# Editing a nanobody against a bacterial ABC transporter related protein

The target, a bacterial ABC transporter related protein: MLRVEGLWFAYPRREPTLRDISLHARAGESLCLLGPNGTGKTTLLRCILGVSPPMRGSVRLAGKDLRRLGARDRGHLVAYVPQAGETPFAFQVRDLVLMGRIPYLGCGRSPTREDHRAVESALDELGIRPLANRRFNELSGGERQLTLLARALAQDARVLVLDEPTANLDYGNQIKVLRAVRSLSGRGYTVVMSSHFPNHAFLASSRVLLLRDGTLLADGPPEEVVTGERLTDLYQASVRVVAASERGQEDKEIRVCVPVLG

The starting binder, a 120-residue nanobody: QVQLQESGGGLVQAGGSLRLSCAASGSISSFDVTGWYRQAPGKQRELVAHSILSANLYYADSVKGRFTISRDNAKNTVYLQMNSLKPEDTAVYYCNAMKLRPFGEFEEYWGQGTQVTVSS

This is the structural model for those sequences.
């Protein structure tokens, strides 16, 4: 579904930000791109989205080379969920979500009844239908993030790319967003999510890629990739990974990253 | 490189009308949002009206029923028809346009502004 082969990228007059990146994702996989800020996570996501042309290598979406795709065709294959932030505009939630339908707009760029149904379905899916007439700038950070996710759902693309989707959210809203992401991968979407919080890899992904200094250090299931040794090296801080279960649920083991403060 | 240029501002008496124009150097049919903002002296810039995907119109409560946003794709121009003007409508009016990039980010464009003064 997604294939990146021999990818190199540099900003003009700069050293390469990405160095020989190769990865692939099958349909329905959820990938967590994990690493500290400044390691090239966002740059890699921009290359996958076709926003940043690589120096070398290729990106394929559903077998199609990104270089042979126009913007409309890319919009049917990949949807991007940015980190929610301050916006100067006061769009209603339904209108912002409707903008996910731009790849489907015909001559005259007017939305159809089908486009409005896609909006309603996306809002219902994420449990934010009651917010439809609220103004985006009046929402909490979590509500904003879910709205941006709904916009991507309304696009009905095959691959969802999320750049730090829980950043700047309180704990409860982080859980809501992660639950939504996990539900989407369970429904067959291919998901690529960046995060710098190691526990997100165990909570919402089937595969983890560790990125440092523009190179992939590891690629595999979370339980194989996310180890105390690797996290300690990656973040330059002592971290352990422990297996745990709740009382009364001893048959359900989870893995947790625990910082070592002293 | 798209540029927006407002015109049509000026001095008008209360109860009068003005029509602001915003000419674009490129095709306005490529924008997903077009709109108008205003800024009165000593106040922050506020949204007056916008059109989303050529269909979904929004107006600030203070201008609803008095102002109408429209566009002429052949002339690459966005309009703001302002009727029943009041002294509190006095401000610099800015044209705004936005294009949603295929990956969710907005490209935002602003005009230089045109002064509207409403005298009593």
């Amino acid at each position: 579904m997604l294939r990146v082969e021999g990818l190199w990228f540099a900003y003009p007059r700069r050293e390469p930000t990405l160095r020989d990146i190769s990865l692939h994702a099958r349909a329905g996989e959820s990938l967590c791109l994990l690493g500290p800020n400044g390691t090239g996570k966002t740059t890699l996501l921009r290359c996958i989205l076709g926003v940043s042309p690589p120096m070398r290598g290729s990106v394929r979406l559903a077998g199609k080379d990104l270089r042979r795709l126009g913007a409309r065709d890319r919009g049917h294959l990949v949807a991007y969920v940015p980190q929610a932030g301050e916006t100067p505009f006061a769009f209603q939630v339904r209108d912002l979500v409707l903008m996910g339908r731009i790849p489907y707009l015909g001559c005259g760029r007017s939305p159809t009844r089908e486009d409005h149904r896609a909006v309603e379905s996306a809002l219902d899916e994420l449990g934010i239908r009651p917010l439809a007439n609220r103004r985006f700038n009046e929402l909490s950070g979590g509500e904003r993030q879910l709205t941006l996710l709904a916009r991507a759902l309304a696009q009905d693309a095959r691959v969802l790319v999320l750049d730090e989707p829980t950043a700047n959210l309180d704990y409860g809203n982080q859980i809501k967003v992660l639950r939504a992401v996990r539900s989407l991968s369970g429904r067959g979407y291919t998901v690529v999510m960046s995060s710098h919080f190691p526990n997100h890899a165990f909570l919402a992904s089937s595969r983890v890629l560790l990125l440092r200094d523009g190179t992939l250090l590891a690629d595999g299931p979370p339980e194989e990739v996310v180890t105390g040794e690797r996290l300690t090296d990656l973040y330059q801080a002592s971290v352990r990974v422990v297996a745990a279960s709740e009382r009364g649920q001893e048959d359900k083991e989870i893995r947790v990253c625990v910082p070592v403060l002293g | 490189q798209v540029q927006l240029q407002e015109s049509g501002g000026g001095l008008v008496q209360a109860g009068g009308s003005l029509r602001l124009s915003c000419a674009a150097s490129g095709s306005i049919s490529s924008f997903d949002v077009t709109g108008w903002y205003r800024q009165a002296p000593g106040k922050q810039r506020e949204l007056v009206a916008h059109s989303i995907l050529s269909a979904n119109l929004y107006y600030a409560d203070s201008v609803k029923g008095r102002f109408t946003i429209s566009r002429d794709n052949a002339k690459n121009t966005v309009y703001l028809q302002m009727n029943s003007l009041k002294p509190e409508d006095t401000a610099v009016y800015y044209c705004n346009a936005m294009k949603l990039r295929p990956f969710g980010e907005f490209e935002e464009y602003w005009g230089q502004g045109t002064q509207v003064t409403v005298s009593s």

The site centers on a hydrophobic patch of the target, made of loop residues Phe89 and Phe91 and helix residues Leu96, Leu98, Met99 and Ile102. Asp95, Arg135 and Arg151 supply charge nearby. The binder covers this area mainly with CDR2 and CDR3, and numbering runs sequentially along each chain rather than by an antibody scheme.

All structures and binding outcomes here come from computation, not from experiment. Each candidate edits the parent sequence, the best design so far, and is compared with it.

## 1. F103D

Binder Phe103, in CDR3, lies against target Leu49, Val51 and Tyr80. Is F103D predicted to harm binding?

No, it is predicted to help, and this candidate becomes the parent sequence. Asp103 keeps the Tyr80 contact and forms a salt bridge with target Arg46. A smaller, polar side chain probably suits this spot near a positive charge better than a ring does.

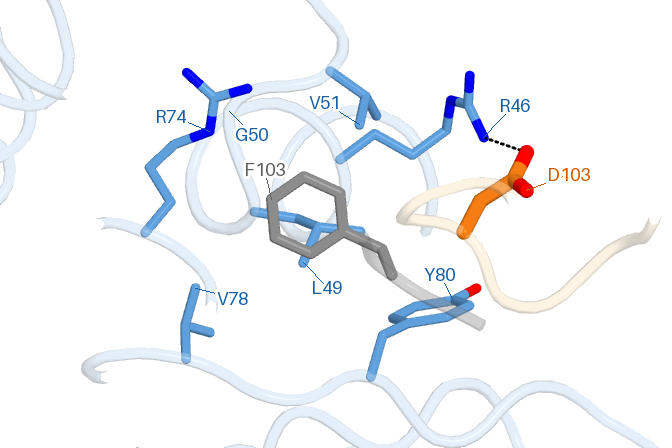
F103D, with the old side chain in gray, the new one in orange, and target residues including Arg46, Leu49, Val51 and Tyr80 in blue. Dashes in these pictures mark polar contacts in a single prediction; the discussion ignores those that don't recur across predictions.

## 2. D32I

Binder Asp32, in CDR1, touches target Ile102. Where does D32I stand against the parent sequence in predicted binding?

It stands about level and is not kept. Ile32 touches target Met99 as well as Ile102, but binder Leu53 loses target Ile102 and Leu105. The gain and the loss may cancel.

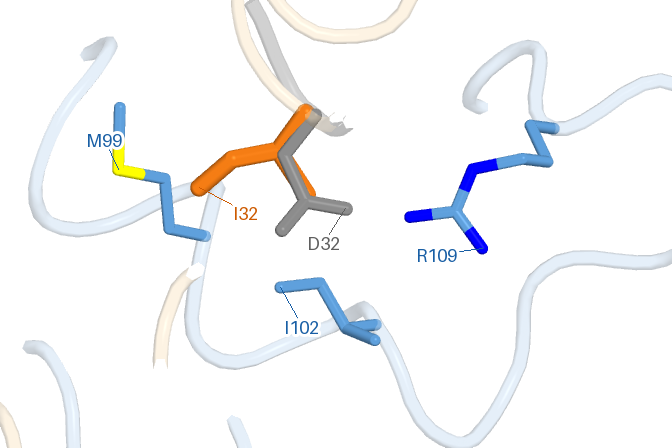
D32I with target Met99, Ile102 and Arg109.

## 3. D103Y

Binder Asp103 pairs with target Arg46 and rests on Tyr80. What is the computed verdict on D103Y?

It is detrimental, so Asp103 stays. Tyr103 contacts target Leu49, Val51 and Tyr80 and hydrogen-bonds to Arg74 and the Leu49 backbone, but the salt bridge is gone. Despite the added contacts, an aromatic ring again seems the poorer fit.

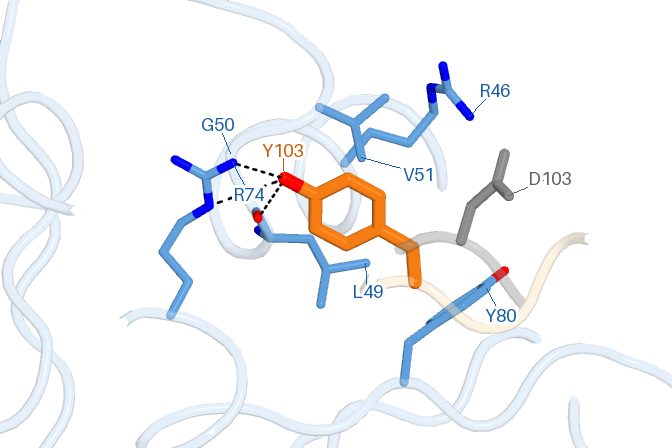
D103Y with target Arg46, Leu49, Val51, Arg74 and Tyr80.

## 4. S54I

Binder Ser54, in CDR2, only grazes target Ser110. True or false: S54I raises predicted affinity?

False; it stays about the same, and Ser54 is retained. Ile54 meets target Gly108, a loop residue that probably offers little surface to bury.

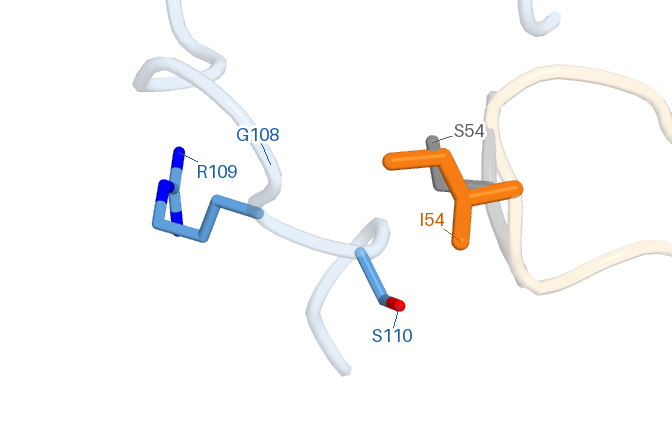
S54I with target Gly108, Arg109 and Ser110.

## 5. G104R

The backbone of binder Gly104, in CDR3, hydrogen-bonds to target Arg151. Is G104R expected to be deleterious to binding?

Yes, and it is dropped. Arg104 contacts target Tyr80, Pro82 and Arg151 and hydrogen-bonds to Gln155, but the backbone bond disappears and two positive charges sit close together. Binder Asp103 also loses target Tyr80, while binder Phe106 trades target Phe89 for Pro88. A long cation here likely disturbs how the loop sits.

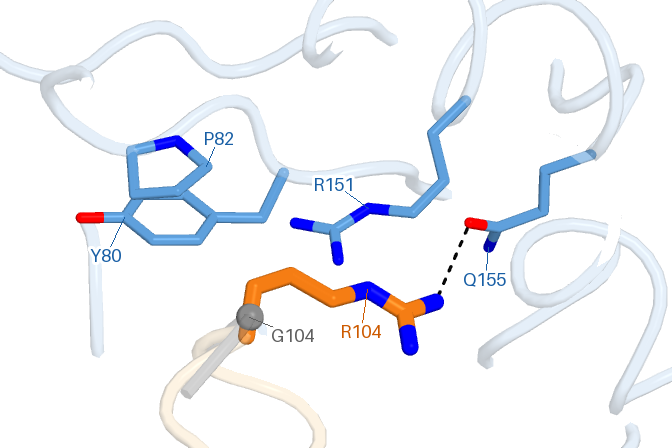
G104R with target Tyr80, Pro82, Arg151 and Gln155.

## 6. L100H

Binder Leu100, in CDR3, nestles against target Ile102 and Arg151. Where do the predictions place L100H?

They place it level with the parent sequence, which stands. His100 keeps both contacts, adds target Met99 and hydrogen-bonds to Arg151. The new bond may only repay the cost of partly burying a polar ring.

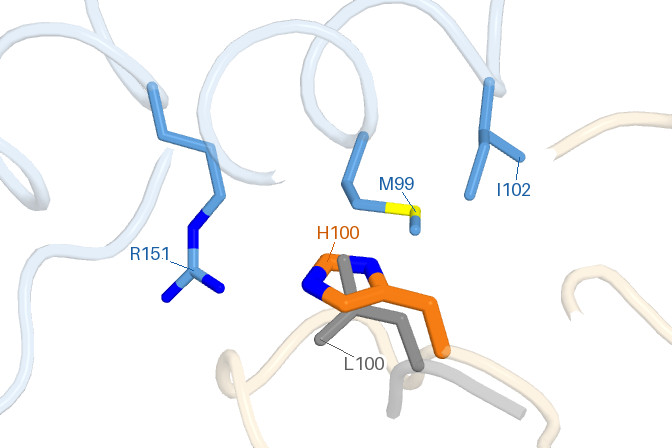
L100H with target Met99, Ile102 and Arg151.

## 7. L53V and D103Y

Binder Leu53, in CDR2, sits among target Leu98, Ile102, Leu105 and Pro111, and binder Asp103 contacts target Arg46 and Tyr80. What is the modelled verdict on L53V with D103Y?

The pair is strongly detrimental and is discarded. Val53 reaches only target Leu105 and Pro111, and Tyr103 touches Leu49 and Tyr80 without a salt bridge. The fall exceeds that of D103Y alone, suggesting that the shorter side chain at 53 adds a cost.

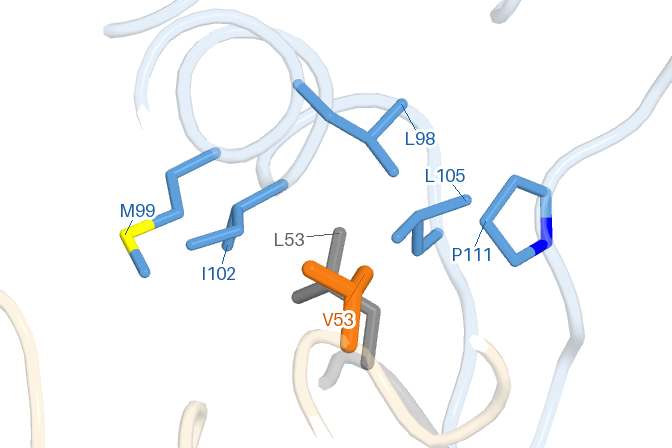
L53V with target Leu98, Met99, Ile102, Leu105 and Pro111.

## 8. L53G and G104R

Binder Leu53 fills that hydrophobic cluster, and binder Gly104 bonds to target Arg151. True or false: L53G with G104R boosts predicted affinity?

False; it goes down, and neither edit is kept. Gly53 has no lasting target contact. Arg104 touches target Tyr80, bonds to Gln155 and this time keeps the backbone bond to Arg151. Binder Val33 and His50 gain contacts, while binder Leu100 loses target Arg151 and binder Phe106 loses target Phe91. G104R is unfavorable alone, so the share due to L53G is unclear.

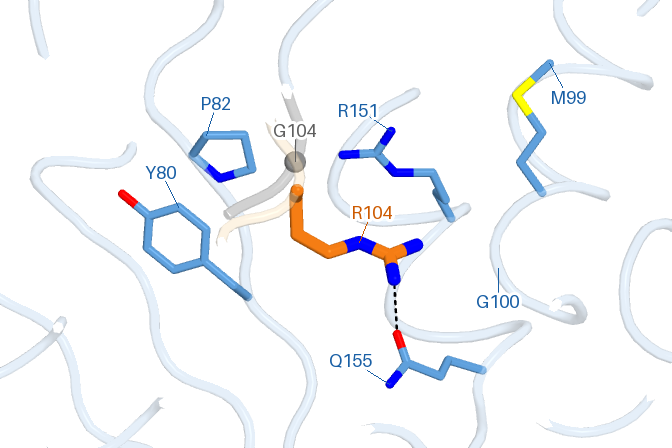
G104R with target Tyr80, Pro82, Arg151 and Gln155.

## 9. N56T and L100Y

Binder Asn56, in CDR2, now just brushes target Asp95, Leu98 and His116, while binder Leu100 lies on target Ile102 and Arg151. Are N56T and L100Y together predicted to hurt binding?

Yes, so the parent sequence is unchanged. Thr56 remains at the fringe. Tyr100 keeps target Ile102 and bonds to Gln155 but leaves Arg151, and binder Asp103 picks up target Val51. Tyrosine may be too large here, though the two edits cannot be separated.

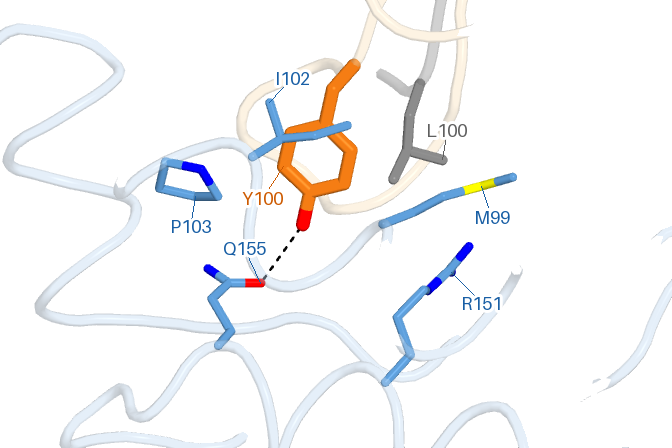
L100Y with target Met99, Ile102, Arg151 and Gln155.

## 10. A55Q

Binder Ala55, in CDR2, rests on target Ser110. How does A55Q compare with the parent sequence in predicted binding?

It comes out about even and is left behind. Gln55 touches target Pro111 instead, apparently swapping one peripheral contact for another.

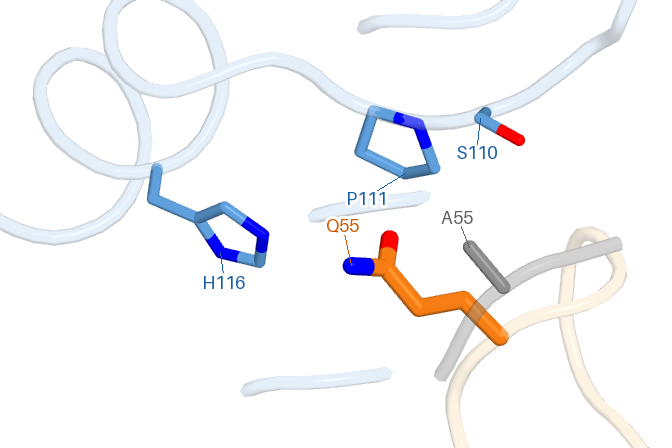
A55Q with target Ser110, Pro111 and His116.

## 11. D32M and I52F

Binder Asp32 touches target Ile102, and binder Ile52, in CDR2, presses on target Asp95 and Met99. What is the computed verdict on D32M with I52F?

The pair is severely detrimental and is rejected. The binder cannot be placed reliably, so no contacts explain the result. Position 32 tolerates isoleucine, which hints at crowding by Phe52, but neither edit is tested alone.

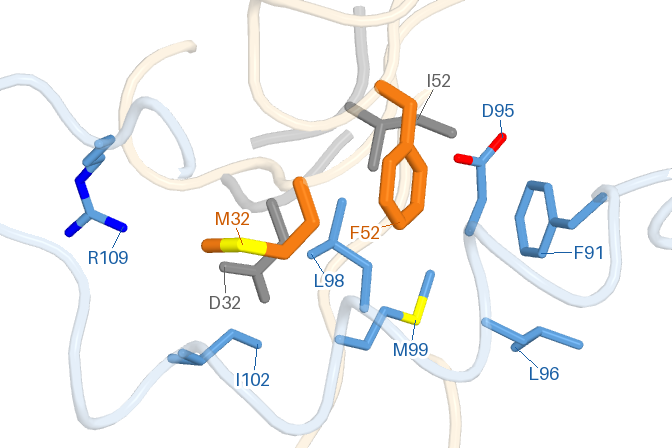
I52F and D32M with target Phe91, Asp95, Met99 and Ile102.

## 12. S54F and L100E

Binder Ser54 skims target Ser110, and binder Leu100 contacts target Ile102 and Arg151. True or false: S54F with L100E is expected to increase affinity?

False; predicted affinity falls sharply, and both edits are dropped. Phe54 meets target Gly108. Glu100 forms a salt bridge with target Arg151 and touches Met99 but loses Ile102, and binder Phe106 loses target Leu96. Burying a carboxylate beside the hydrophobic patch may cost more than the bridge returns, although Phe54 could also contribute.

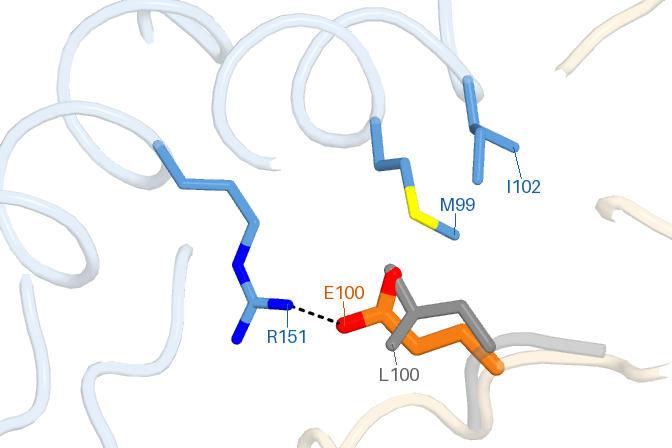
L100E with target Met99, Ile102 and Arg151.

## 13. N56L

Binder Asn56 has only glancing contact with target Asp95, Leu98 and His116. Is N56L deleterious to predicted binding?

No, it is neutral, and Asn56 remains. Leu56 settles against target Leu98, a contact perhaps too near the rim to matter.

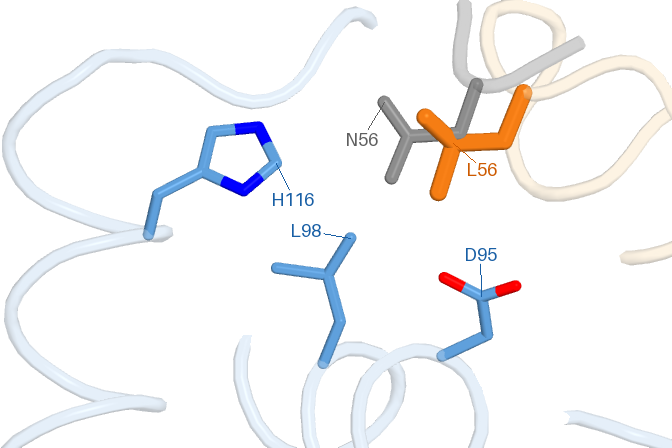
N56L with target Asp95, Leu98 and His116.

## 14. L53T

Binder Leu53 spans target Leu98, Ile102, Leu105 and Pro111. Where does L53T stand in modelled binding?

It falls behind the parent sequence and is not kept. Like valine, Thr53 reaches only target Leu105 and Pro111, although binder Asn56 now leans on target Leu98. This hydrophobic cluster appears to need leucine's length.

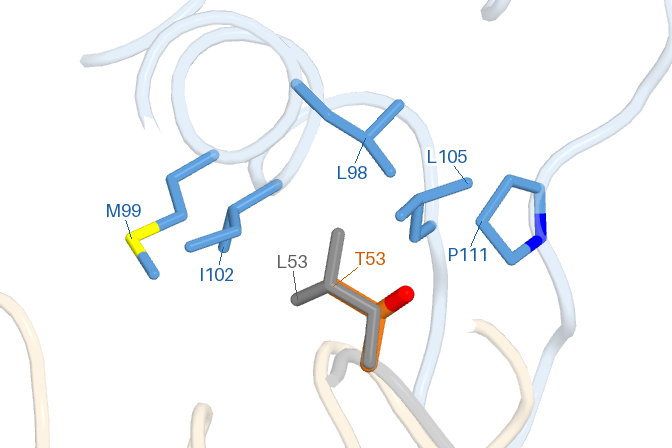
L53T with target Leu98, Ile102, Leu105 and Pro111.

## 15. Y58D and D103Q

Binder Tyr58, in CDR2, hydrogen-bonds to target Arg135 in the starting design but has no consistent contact in the parent sequence. Binder Asp103 holds target Arg46 and Tyr80. What is the computed verdict on Y58D with D103Q?

The pair is beneficial and is carried forward. Asp58 forms a salt bridge with target Arg135, despite lying near the like charge of Asp95. Gln103 keeps target Tyr80 but gives up the Arg46 bridge, which is therefore dispensable in this combination. Binder Val33, Leu47 and Pro102 gain target Met99, Ala90 and Leu49, respectively. The new bridge or the wider contact may explain the gain, but neither edit can take sole credit.

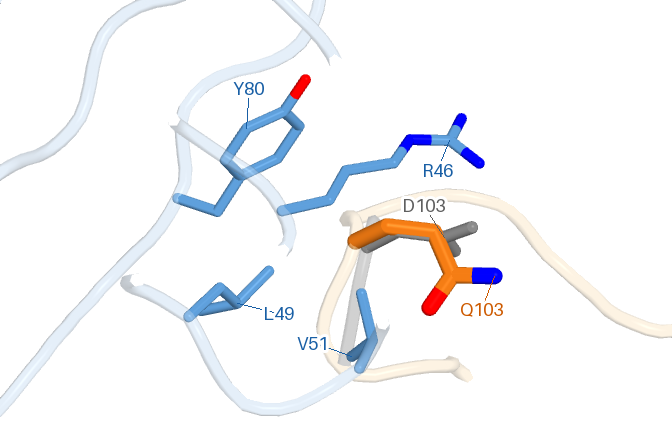
D103Q with target Arg46, Leu49, Val51 and Tyr80.

## The best design

Candidate 15 is the best overall, differing from the start by Y58D and F103Q. Its predicted binding is far better than the starting design's, and its interface is modelled with confidence.

Its sequence: QVQLQESGGGLVQAGGSLRLSCAASGSISSFDVTGWYRQAPGKQRELVAHSILSANLDYADSVKGRFTISRDNAKNTVYLQMNSLKPEDTAVYYCNAMKLRPQGEFEEYWGQGTQVTVSS

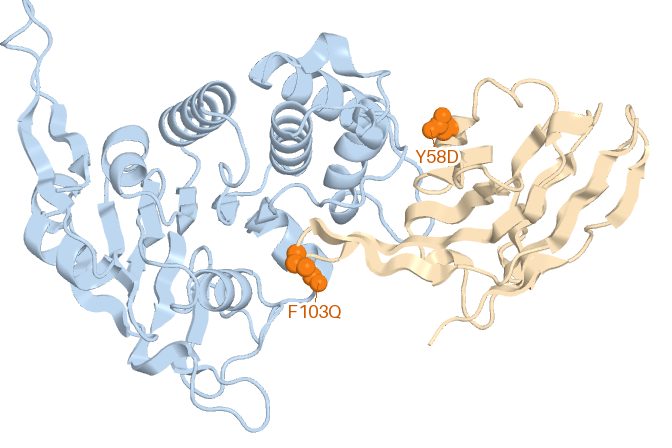
The whole final complex, with the target in pale blue, the binder in pale orange and the side chains that differ from the start as orange spheres.

## What this target wants from a binder

The predictions favor a hydrophobic center. Binder Val33, His50, Ile52, Met98 and Phe106 surround target Phe91, with Phe106 also covering Phe89, Leu96 and Met99, though of these only Ile52 is ever edited. Position 53 does best with leucine, reaching from target Leu98 to Pro111. Position 100 accepts leucine or histidine against target Ile102 and Arg151, and glycine suits 104, where the backbone bonds to Arg151.

Toward the edges, the predictions favor polar side chains: aspartate or glutamine at binder 103 beside target Tyr80, and aspartate at binder 58 facing target Arg135, with Asp58 and Gln103 tested only together. Single edits at binder 32, 54, 55 and 56 make little difference.

The predictions argue against an aromatic ring at 103, arginine at 104 and a shorter side chain at 53. Phenylalanine at 52 and tyrosine or glutamate at 100 are also suspect, although each appears only alongside another edit.